# Side-chain replacements in a nanobody against cytochrome c oxidase assembly factor 6 homolog

Target sequence: MPAPNANSRQLCYEARDKYYECRDKNPDKTEVCEEFRKMFEKSCLPSWVKHFDRKRVYEEYKKKLNTEGYKLTDE

Starting nanobody: EVQLQASGGGFVQPGGSLRLSCAASGATGNVIGMGWFRQAPGKEREFVSAIDGSGSGTHYYADSVKGRFTISRDNSKNTVYLQMNSLRAEDTATYYCAWFLVDKYGILRSYWGQGTQVTVSS

Co-folded model of the target and the binder:
């Protein structure tokens, strides 16, 4: 696999940011961001796509895990 | 679709031990973490323990169980365990396992087991 260079990284980061911006504006409708997702995946190595997805949601995961509970008594 | 099967609950006297298991089927790809929560009747569900899905396996414990409970995992079996020692009456609850994954769109998804009852009583 070729090493990323400044231009290659720039294209990846731009595509990443456009995708996540679309997701921020459309939190309940992933389908409207599908073309941005395709470009993100085309512009970045698969391992970097996985890395950025994990980084984006890690704090949300920690919040669900460590500080918030959900009431289950109505079941 | 991820399905979780929790087991290992039961009746035990104070000071006793139990080992809970939570096996996942269909869980592949981008697991970010796995954990245990518990809920006693009339109370909110509370965090018990979690282990990150990464290679290092960073662990987390609620203060109320630290030193008594140990979380571990067996990746070859897609299973997470909770070893509960020195059990107390206040540990009585339904214990739920949860797996947290990042889906193909980069969205955090949580999956929950049906729960297993732990009752600590004389």
């Amino acid at each position: 696999m070729p090493a990323p260079n400044a231009n290659s990284r720039q294209l990846c980061y731009e595509a990443r940011d456009k995708y996540y911006e679309c997701r921020d504006k459309n939190p309940d409708k992933t389908e409207v961001c599908e073309e941005f997702r395709k470009m993100f995946e085309k512009s970045c190595l698969p391992s970097w796509v996985k890395h950025f997805d994990r980084k984006r949601v890690y704090e949300e995961y920690k919040k669900k895990l460590n500080t918030e509970g959900y009431k289950l008594t109505d079941e | 679709e991820v399905q979780l099967q929790a087991s290992g609950g039961g009746f035990v006297q104070p000071g006793g031990s139990l080992r809970l298991s939570c096996a996942a089927s269909g869980a592949t790809g981008n697991v970010i973490g796995m954990g245990w929560f518990r809920q006693a009747p009339g109370k909110e569900r509370e965090f018990v323990s979690a282990i990150d899905g990464s290679g290092s396996g960073t662990h987390y414990y609620a203060d109320s169980v630290k030193g008594r409970f140990t979380i571990s995992r067996d990746n070859s079996k897609n299973t997470v365990y909770l070893q509960m020692n020195s059990l107390r009456a206040e540990d009585t609850a339904t214990y739920y396992c949860a797996w947290f994954l990042v889906d193909k769109y980069g969205i955090l998804r949580s999956y929950w087991g049906q729960g297993t009852q732990v009752t600590v009583s004389s």

The target, a metazoan cytochrome c oxidase assembly factor 6 homolog, presents a helical site. The nanobody's CDR1 and CDR2 loops meet target Arg54, Tyr58 and Tyr61, while its framework covers target Leu65. CDR3 lies across target Val57 and Tyr61 and reaches Tyr19, Arg23, Thr30 and Arg37.

All structures and binding effects here are computed, and none has been measured. Numbering is sequential along each chain. Every replacement is in the nanobody, and each mutant is built on and compared with the running best, initially the starting design.

## Asn30Tyr and Leu108Gln

Asn30Tyr with Leu108Gln is predicted to weaken binding greatly. In CDR1, Asn30 hydrogen-bonds to target Arg54; in CDR3, Leu108 rests against target Val57, Glu60, Tyr61 and Lys64. The mutant cannot be placed reliably. Polar glutamine may suit that patch poorly, but either replacement could be responsible.

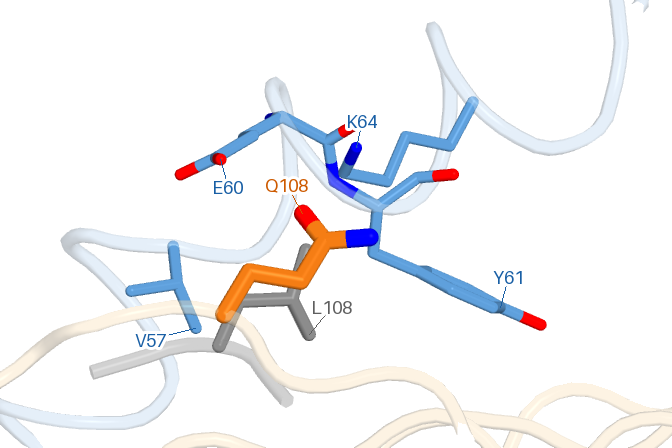
Leu108Gln is overlaid on the earlier pose, with the old side chain gray, the new one orange, and target Val57, Glu60, Tyr61 and Lys64 blue. Here and below, any dashes link polar atoms that lie close in one sampled model; the text counts only contacts that most of the models share.

## Ile107Tyr

Ile107Tyr outperforms the starting design in silico and becomes the running best. Both side chains at this CDR3 position contact target Arg23 and Thr30. The partners are unchanged, but a flat aromatic ring plausibly lies better against arginine's guanidinium group.

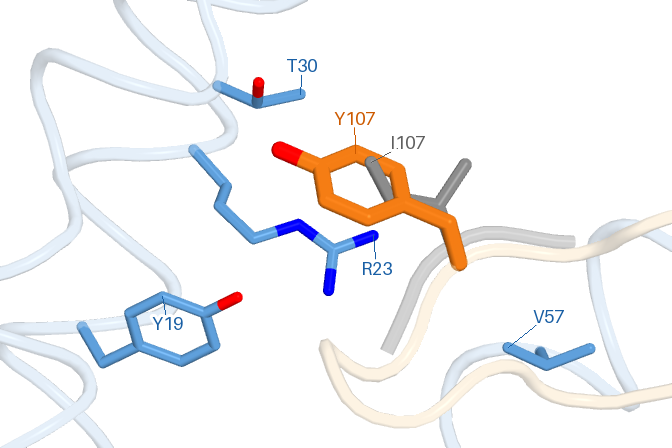
Ile107Tyr is shown with target Tyr19, Arg23, Thr30 and Val57.

## Asp52Ile and Gly106Tyr

Combining Asp52Ile and Gly106Tyr is computed to be highly unfavorable. No dependable pose emerges. Isoleucine cannot reproduce the hydrogen bonds from CDR2's Asp52 to target Tyr58 and Tyr61. Tyrosine may also crowd CDR3 where the Gly106 backbone bonds to target Arg23.

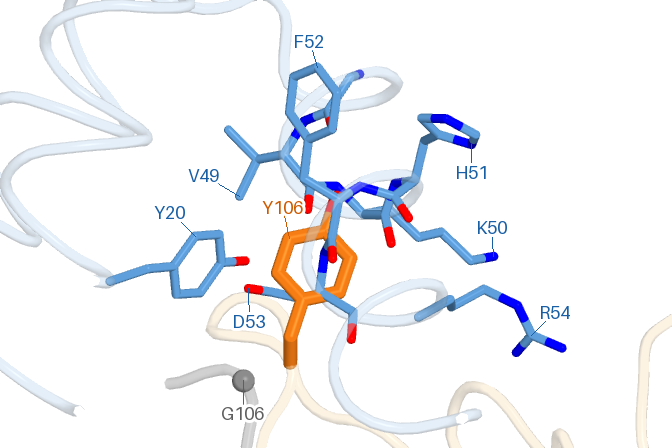
Gly106Tyr is overlaid on the earlier pose, with target residues including Tyr20, Trp48 and Asp53.

## Ile32Val and Tyr105Glu

The Ile32Val, Tyr105Glu mutant is a poorer predicted binder. In CDR1, the shorter valine keeps target Tyr58 and Tyr61 but loses Arg54 and Val57. In CDR3, Tyr105 makes backbone hydrogen bonds to target Tyr19, Arg23 and Arg37, whereas glutamate retains only the Arg23 bond. Neighboring bonds to target Arg54 and Arg37 also disappear, and gains elsewhere apparently do not compensate.

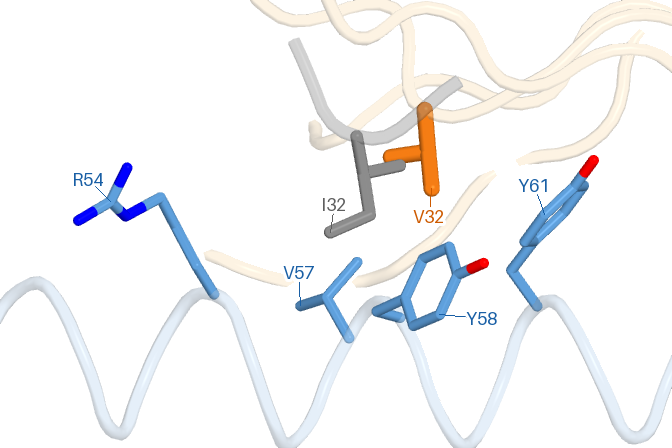
Ile32Val is shown with target Arg54, Val57, Tyr58 and Tyr61.

## Gly33Asn and Tyr107His

Gly33Asn plus Tyr107His underperforms by a wide margin in silico. Its placement is uncertain. Gly33 in CDR1 only grazes target Tyr61 and may have little room for a side chain, while histidine offers target Arg23 and Thr30 a smaller ring than tyrosine does.

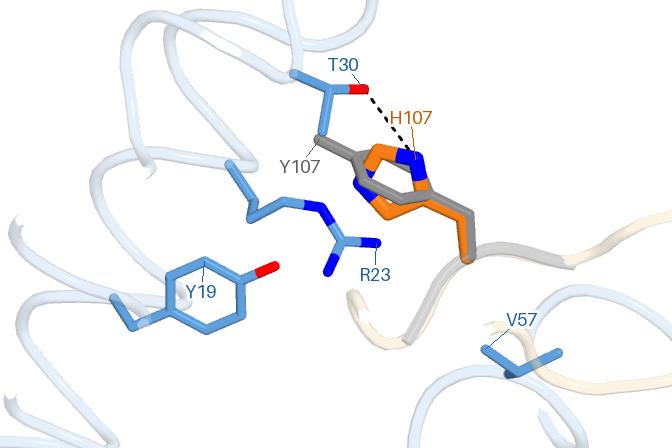
Tyr107His is shown with target Tyr19, Arg23, Thr30 and Val57.

## Val31Thr and Phe100Trp

Together, Val31Thr and Phe100Trp are predicted to boost binding, and both are carried forward. Threonine preserves CDR1's backbone bond to target Arg54. In CDR3, phenylalanine contacts only target Tyr61; the larger tryptophan adds Leu65 and Tyr70 and hydrogen-bonds to the latter. The pose shifts, and framework Phe37 also meets target Tyr70. These contacts suggest a role for tryptophan, although neither replacement is tested alone.

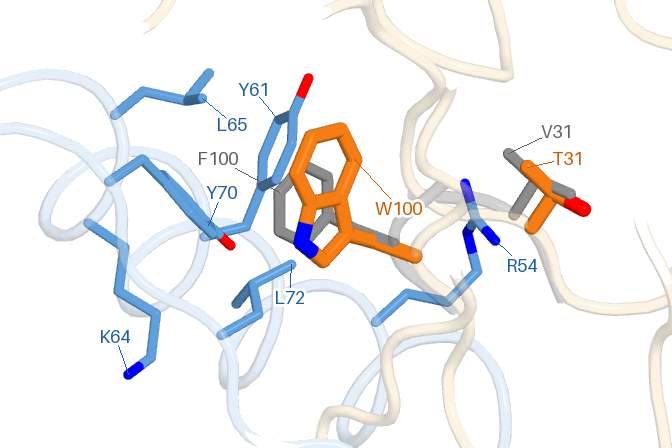
Phe100Trp and Val31Thr are shown with target residues including Arg54, Tyr61, Leu65 and Tyr70.

## Thr31Lys and Ile32Arg

Thr31Lys with Ile32Arg makes a far poorer predicted binder. In the running best, the Thr31 backbone bonds to target Arg54, and Ile32 nestles against target Arg54, Tyr58 and Tyr61. Two positive charges beside that arginine may be repelled, though there is no trustworthy pose to confirm it.

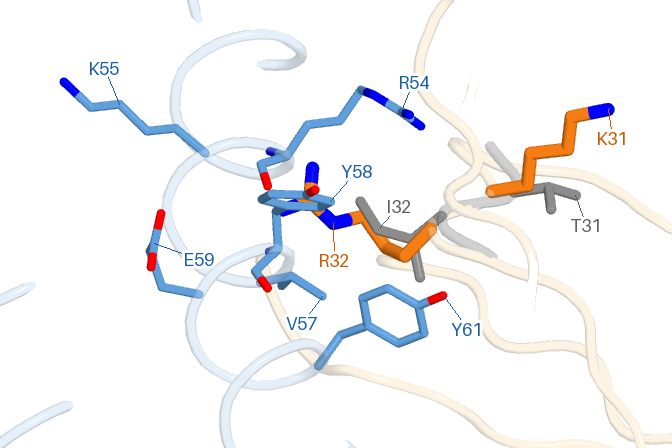
Ile32Arg and Thr31Lys are overlaid on the earlier pose near target Arg54, Tyr58 and Tyr61.

## Tyr105Thr and Tyr107Arg

Tyr105Thr and Tyr107Arg are predicted to diminish binding sharply. Threonine keeps backbone bonds to target Tyr19 and Arg23 but loses Arg37. The new arginine still touches target Arg23 and Thr30, bringing like charges together, probably at a cost. The pose shifts, and nanobody Gly106 loses its bond to target Arg23.

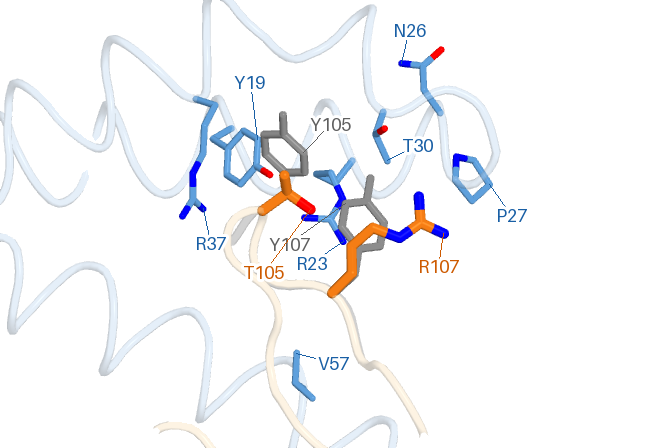
Tyr107Arg and Tyr105Thr are shown near target Tyr19, Arg23, Thr30 and Arg37.

## Leu108Ile

Leu108Ile alone is computed to be strongly unfavorable. Leucine fits against target Val57, Glu60, Tyr61 and Lys64, yet its isomer yields no reliable complex. Size and hydrophobicity hardly change, so the likely difficulty is shape: isoleucine branches closer to the backbone.

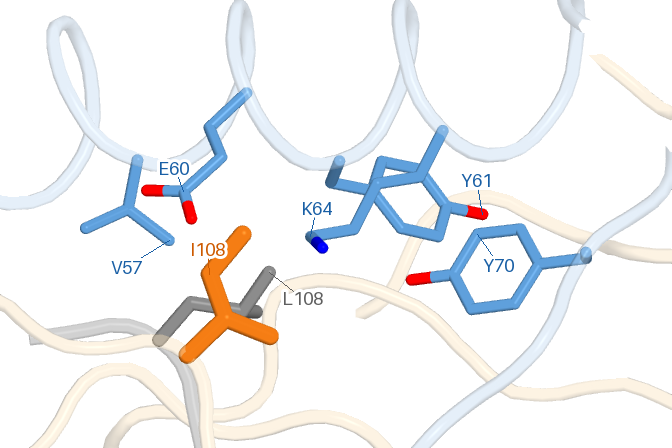
Leu108Ile is overlaid on the earlier pose near target Val57, Glu60, Tyr61 and Lys64.

## Tyr105Pro and Tyr107Glu

In silico, Tyr105Pro with Tyr107Glu greatly underperforms the running best. Proline, which constrains the backbone and lacks an amide hydrogen, loses the bonds to target Tyr19, Arg23 and Arg37. Glutamate keeps target Arg23 but loses Thr30, and CDR1 bonds to target Arg54 vanish. Offering arginine an opposite charge does not rescue this pair.

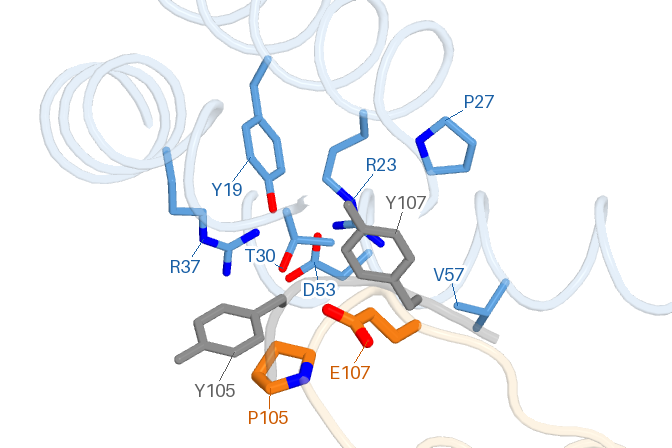
Tyr107Glu and Tyr105Pro are shown near target Tyr19, Arg23, Thr30 and Arg37.

## Asn30Trp and Gly33Met

Pairing Asn30Trp with Gly33Met is predicted to weaken binding severely. The mutant has no well-defined pose. Both replacements enlarge CDR1, which may disrupt the Asn30 bond to target Arg54 or crowd target Tyr61, previously just brushed by glycine.

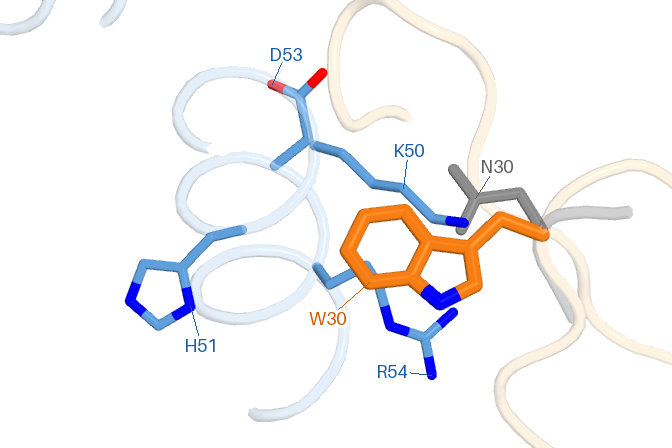
Asn30Trp is overlaid on the earlier pose with target Lys50, His51, Asp53 and Arg54.

## Tyr105Ser and Leu108Tyr

Tyr105Ser plus Leu108Tyr gives a poorer predicted binder. Serine retains backbone bonds to target Tyr19 and Arg37 but loses Arg23. Tyr108 keeps leucine's partners, yet its bulk may disturb other contacts: nanobody Trp100 leaves target Tyr70, and framework Tyr60 loses its bond to target Tyr58.

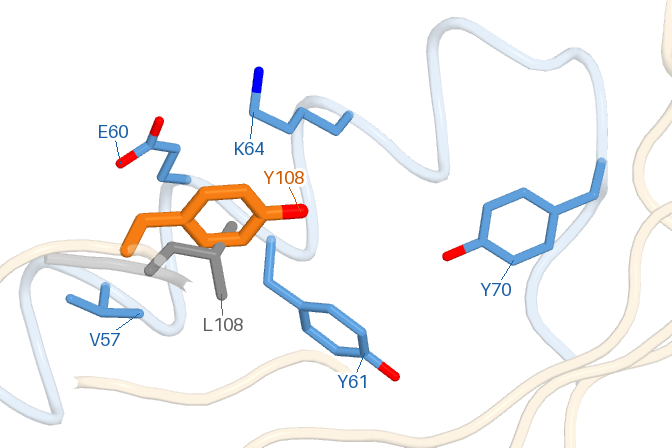
Leu108Tyr is shown with target Val57, Glu60, Tyr61, Lys64 and Tyr70.

## Ile32Ser and Asp52Tyr

The combination of Ile32Ser and Asp52Tyr is computed to be very unfavorable. Both original residues engage target Tyr58 and Tyr61, through packing and hydrogen bonds. Serine may leave a gap and tyrosine may overfill its space, but the mutant's pose is too uncertain to tell.

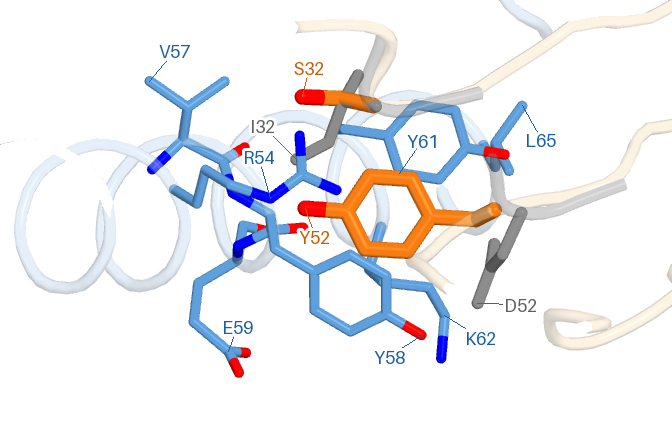
Asp52Tyr and Ile32Ser are overlaid on the earlier pose near target Arg54, Tyr58 and Tyr61.

## Leu108Phe

Leu108Phe underperforms in silico. The ring keeps target Val57 and Tyr61 but loses Glu60 and Lys64, suggesting that it follows this surface less closely than leucine. A new bond from framework Tyr60 to target Lys62 appears insufficient to compensate.

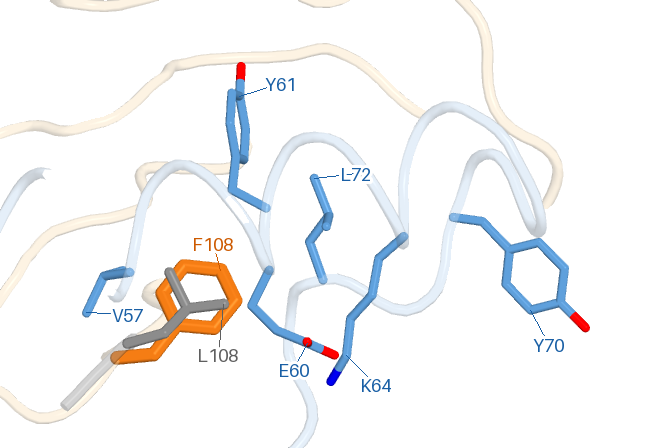
Leu108Phe is shown near target Val57, Glu60, Tyr61 and Lys64.

## Ile32Leu and Ile51Leu

Ile32Leu with Ile51Leu is predicted to diminish binding. Leu32 keeps target Arg54 and Tyr61 but loses Tyr58, while CDR2 position 51 remains only marginally in contact with target Tyr61. Nanobody Asp52 and Tyr60 lose bonds to target Tyr61 and Tyr58, respectively, so altered branching may unsettle the fit around both rings.

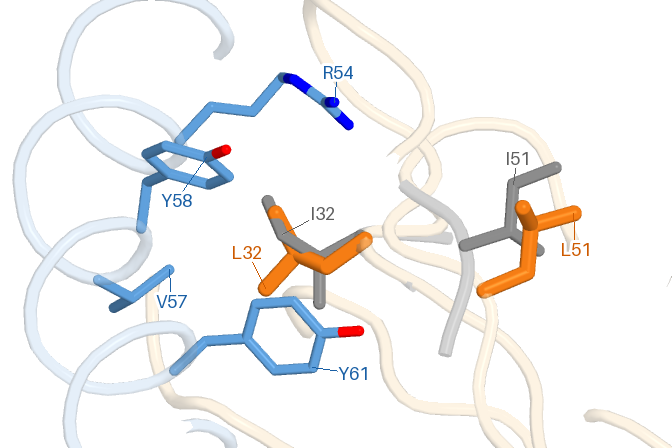
Ile32Leu and Ile51Leu are shown with target Arg54, Val57, Tyr58 and Tyr61.

## Asp52Thr

On its own, Asp52Thr is computed to be unfavorable. Threonine touches target Tyr61 but makes neither of aspartate's hydrogen bonds to target Tyr58 and Tyr61. This suggests that the carboxylate matters, since it can accept bonds from both tyrosine hydroxyls.

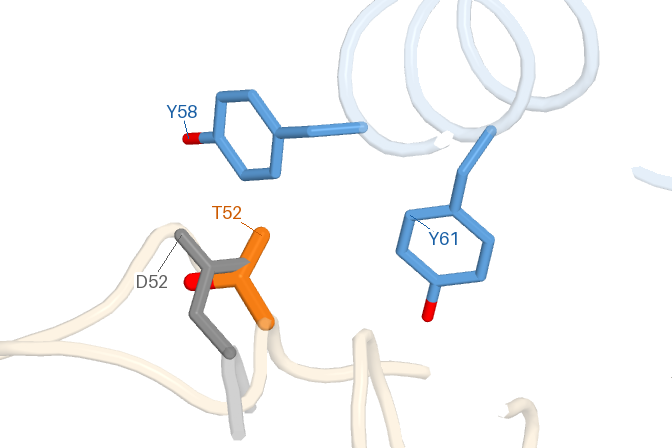
Asp52Thr is shown with target Tyr58 and Tyr61.

## Gly29Ser and Ser110Thr

Gly29Ser and Ser110Thr are predicted to strengthen binding, and both join the running best. Gly29 in CDR1 skims target Lys50, and Ser110 in CDR3 skims target Thr73 and Asp74. Neither new residue makes a persistent target contact, although nanobody Asn30 gains packing against target Arg54. Direct contacts at the replaced positions do not explain the result.

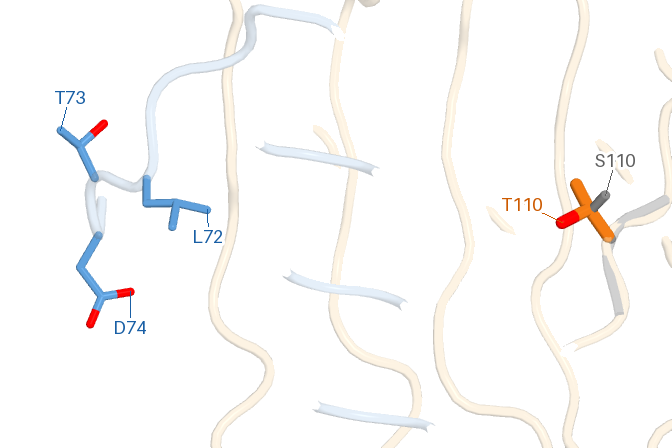
Ser110Thr is shown with target Leu72, Thr73 and Asp74.

## Gly29Ser, Val31Thr, Phe100Trp, Ile107Tyr and Ser110Thr together

The overall best design carries these five replacements. It is a far better predicted binder than the start, with a confidently modelled interface.

Final nanobody: EVQLQASGGGFVQPGGSLRLSCAASGATSNTIGMGWFRQAPGKEREFVSAIDGSGSGTHYYADSVKGRFTISRDNSKNTVYLQMNSLRAEDTATYYCAWWLVDKYGYLRTYWGQGTQVTVSS

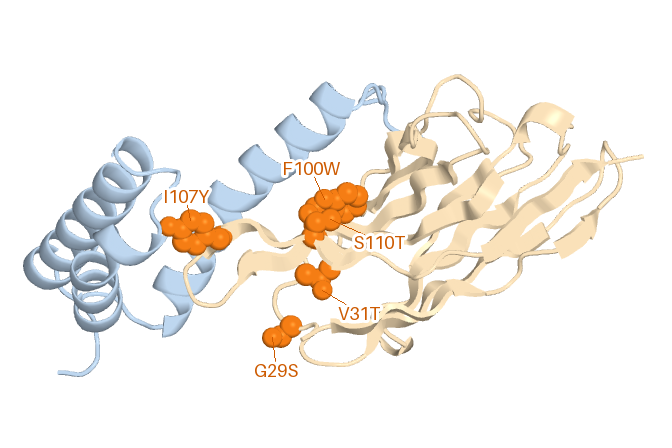
The final complex is shown with the target pale blue, the nanobody pale orange, and side chains that differ from the start as orange spheres.

Around target Tyr58 and Tyr61, the predictions favor a nanobody with branched, hydrophobic Ile32 and a hydrogen-bond-accepting Asp52. Beside target Val57, they favor leucine at nanobody position 108 over even isoleucine or phenylalanine. They also favor aromatic surface in CDR3: Tyr107 against target Arg23 and Thr30, and Trp100, introduced alongside Thr31, against target Tyr61 and Leu65.

The preferred models keep hydrogen bonds from nanobody Asn30 and the Thr31 backbone to target Arg54, and from the backbone of nanobody residues 104 to 106 to target Tyr19, Arg23 and Arg37. On the less certain evidence of paired replacements, the predictions favor retaining nanobody Tyr105, avoiding bulk at positions 30, 33 and 106, and keeping added positive charge away from target Arg23 and Arg54.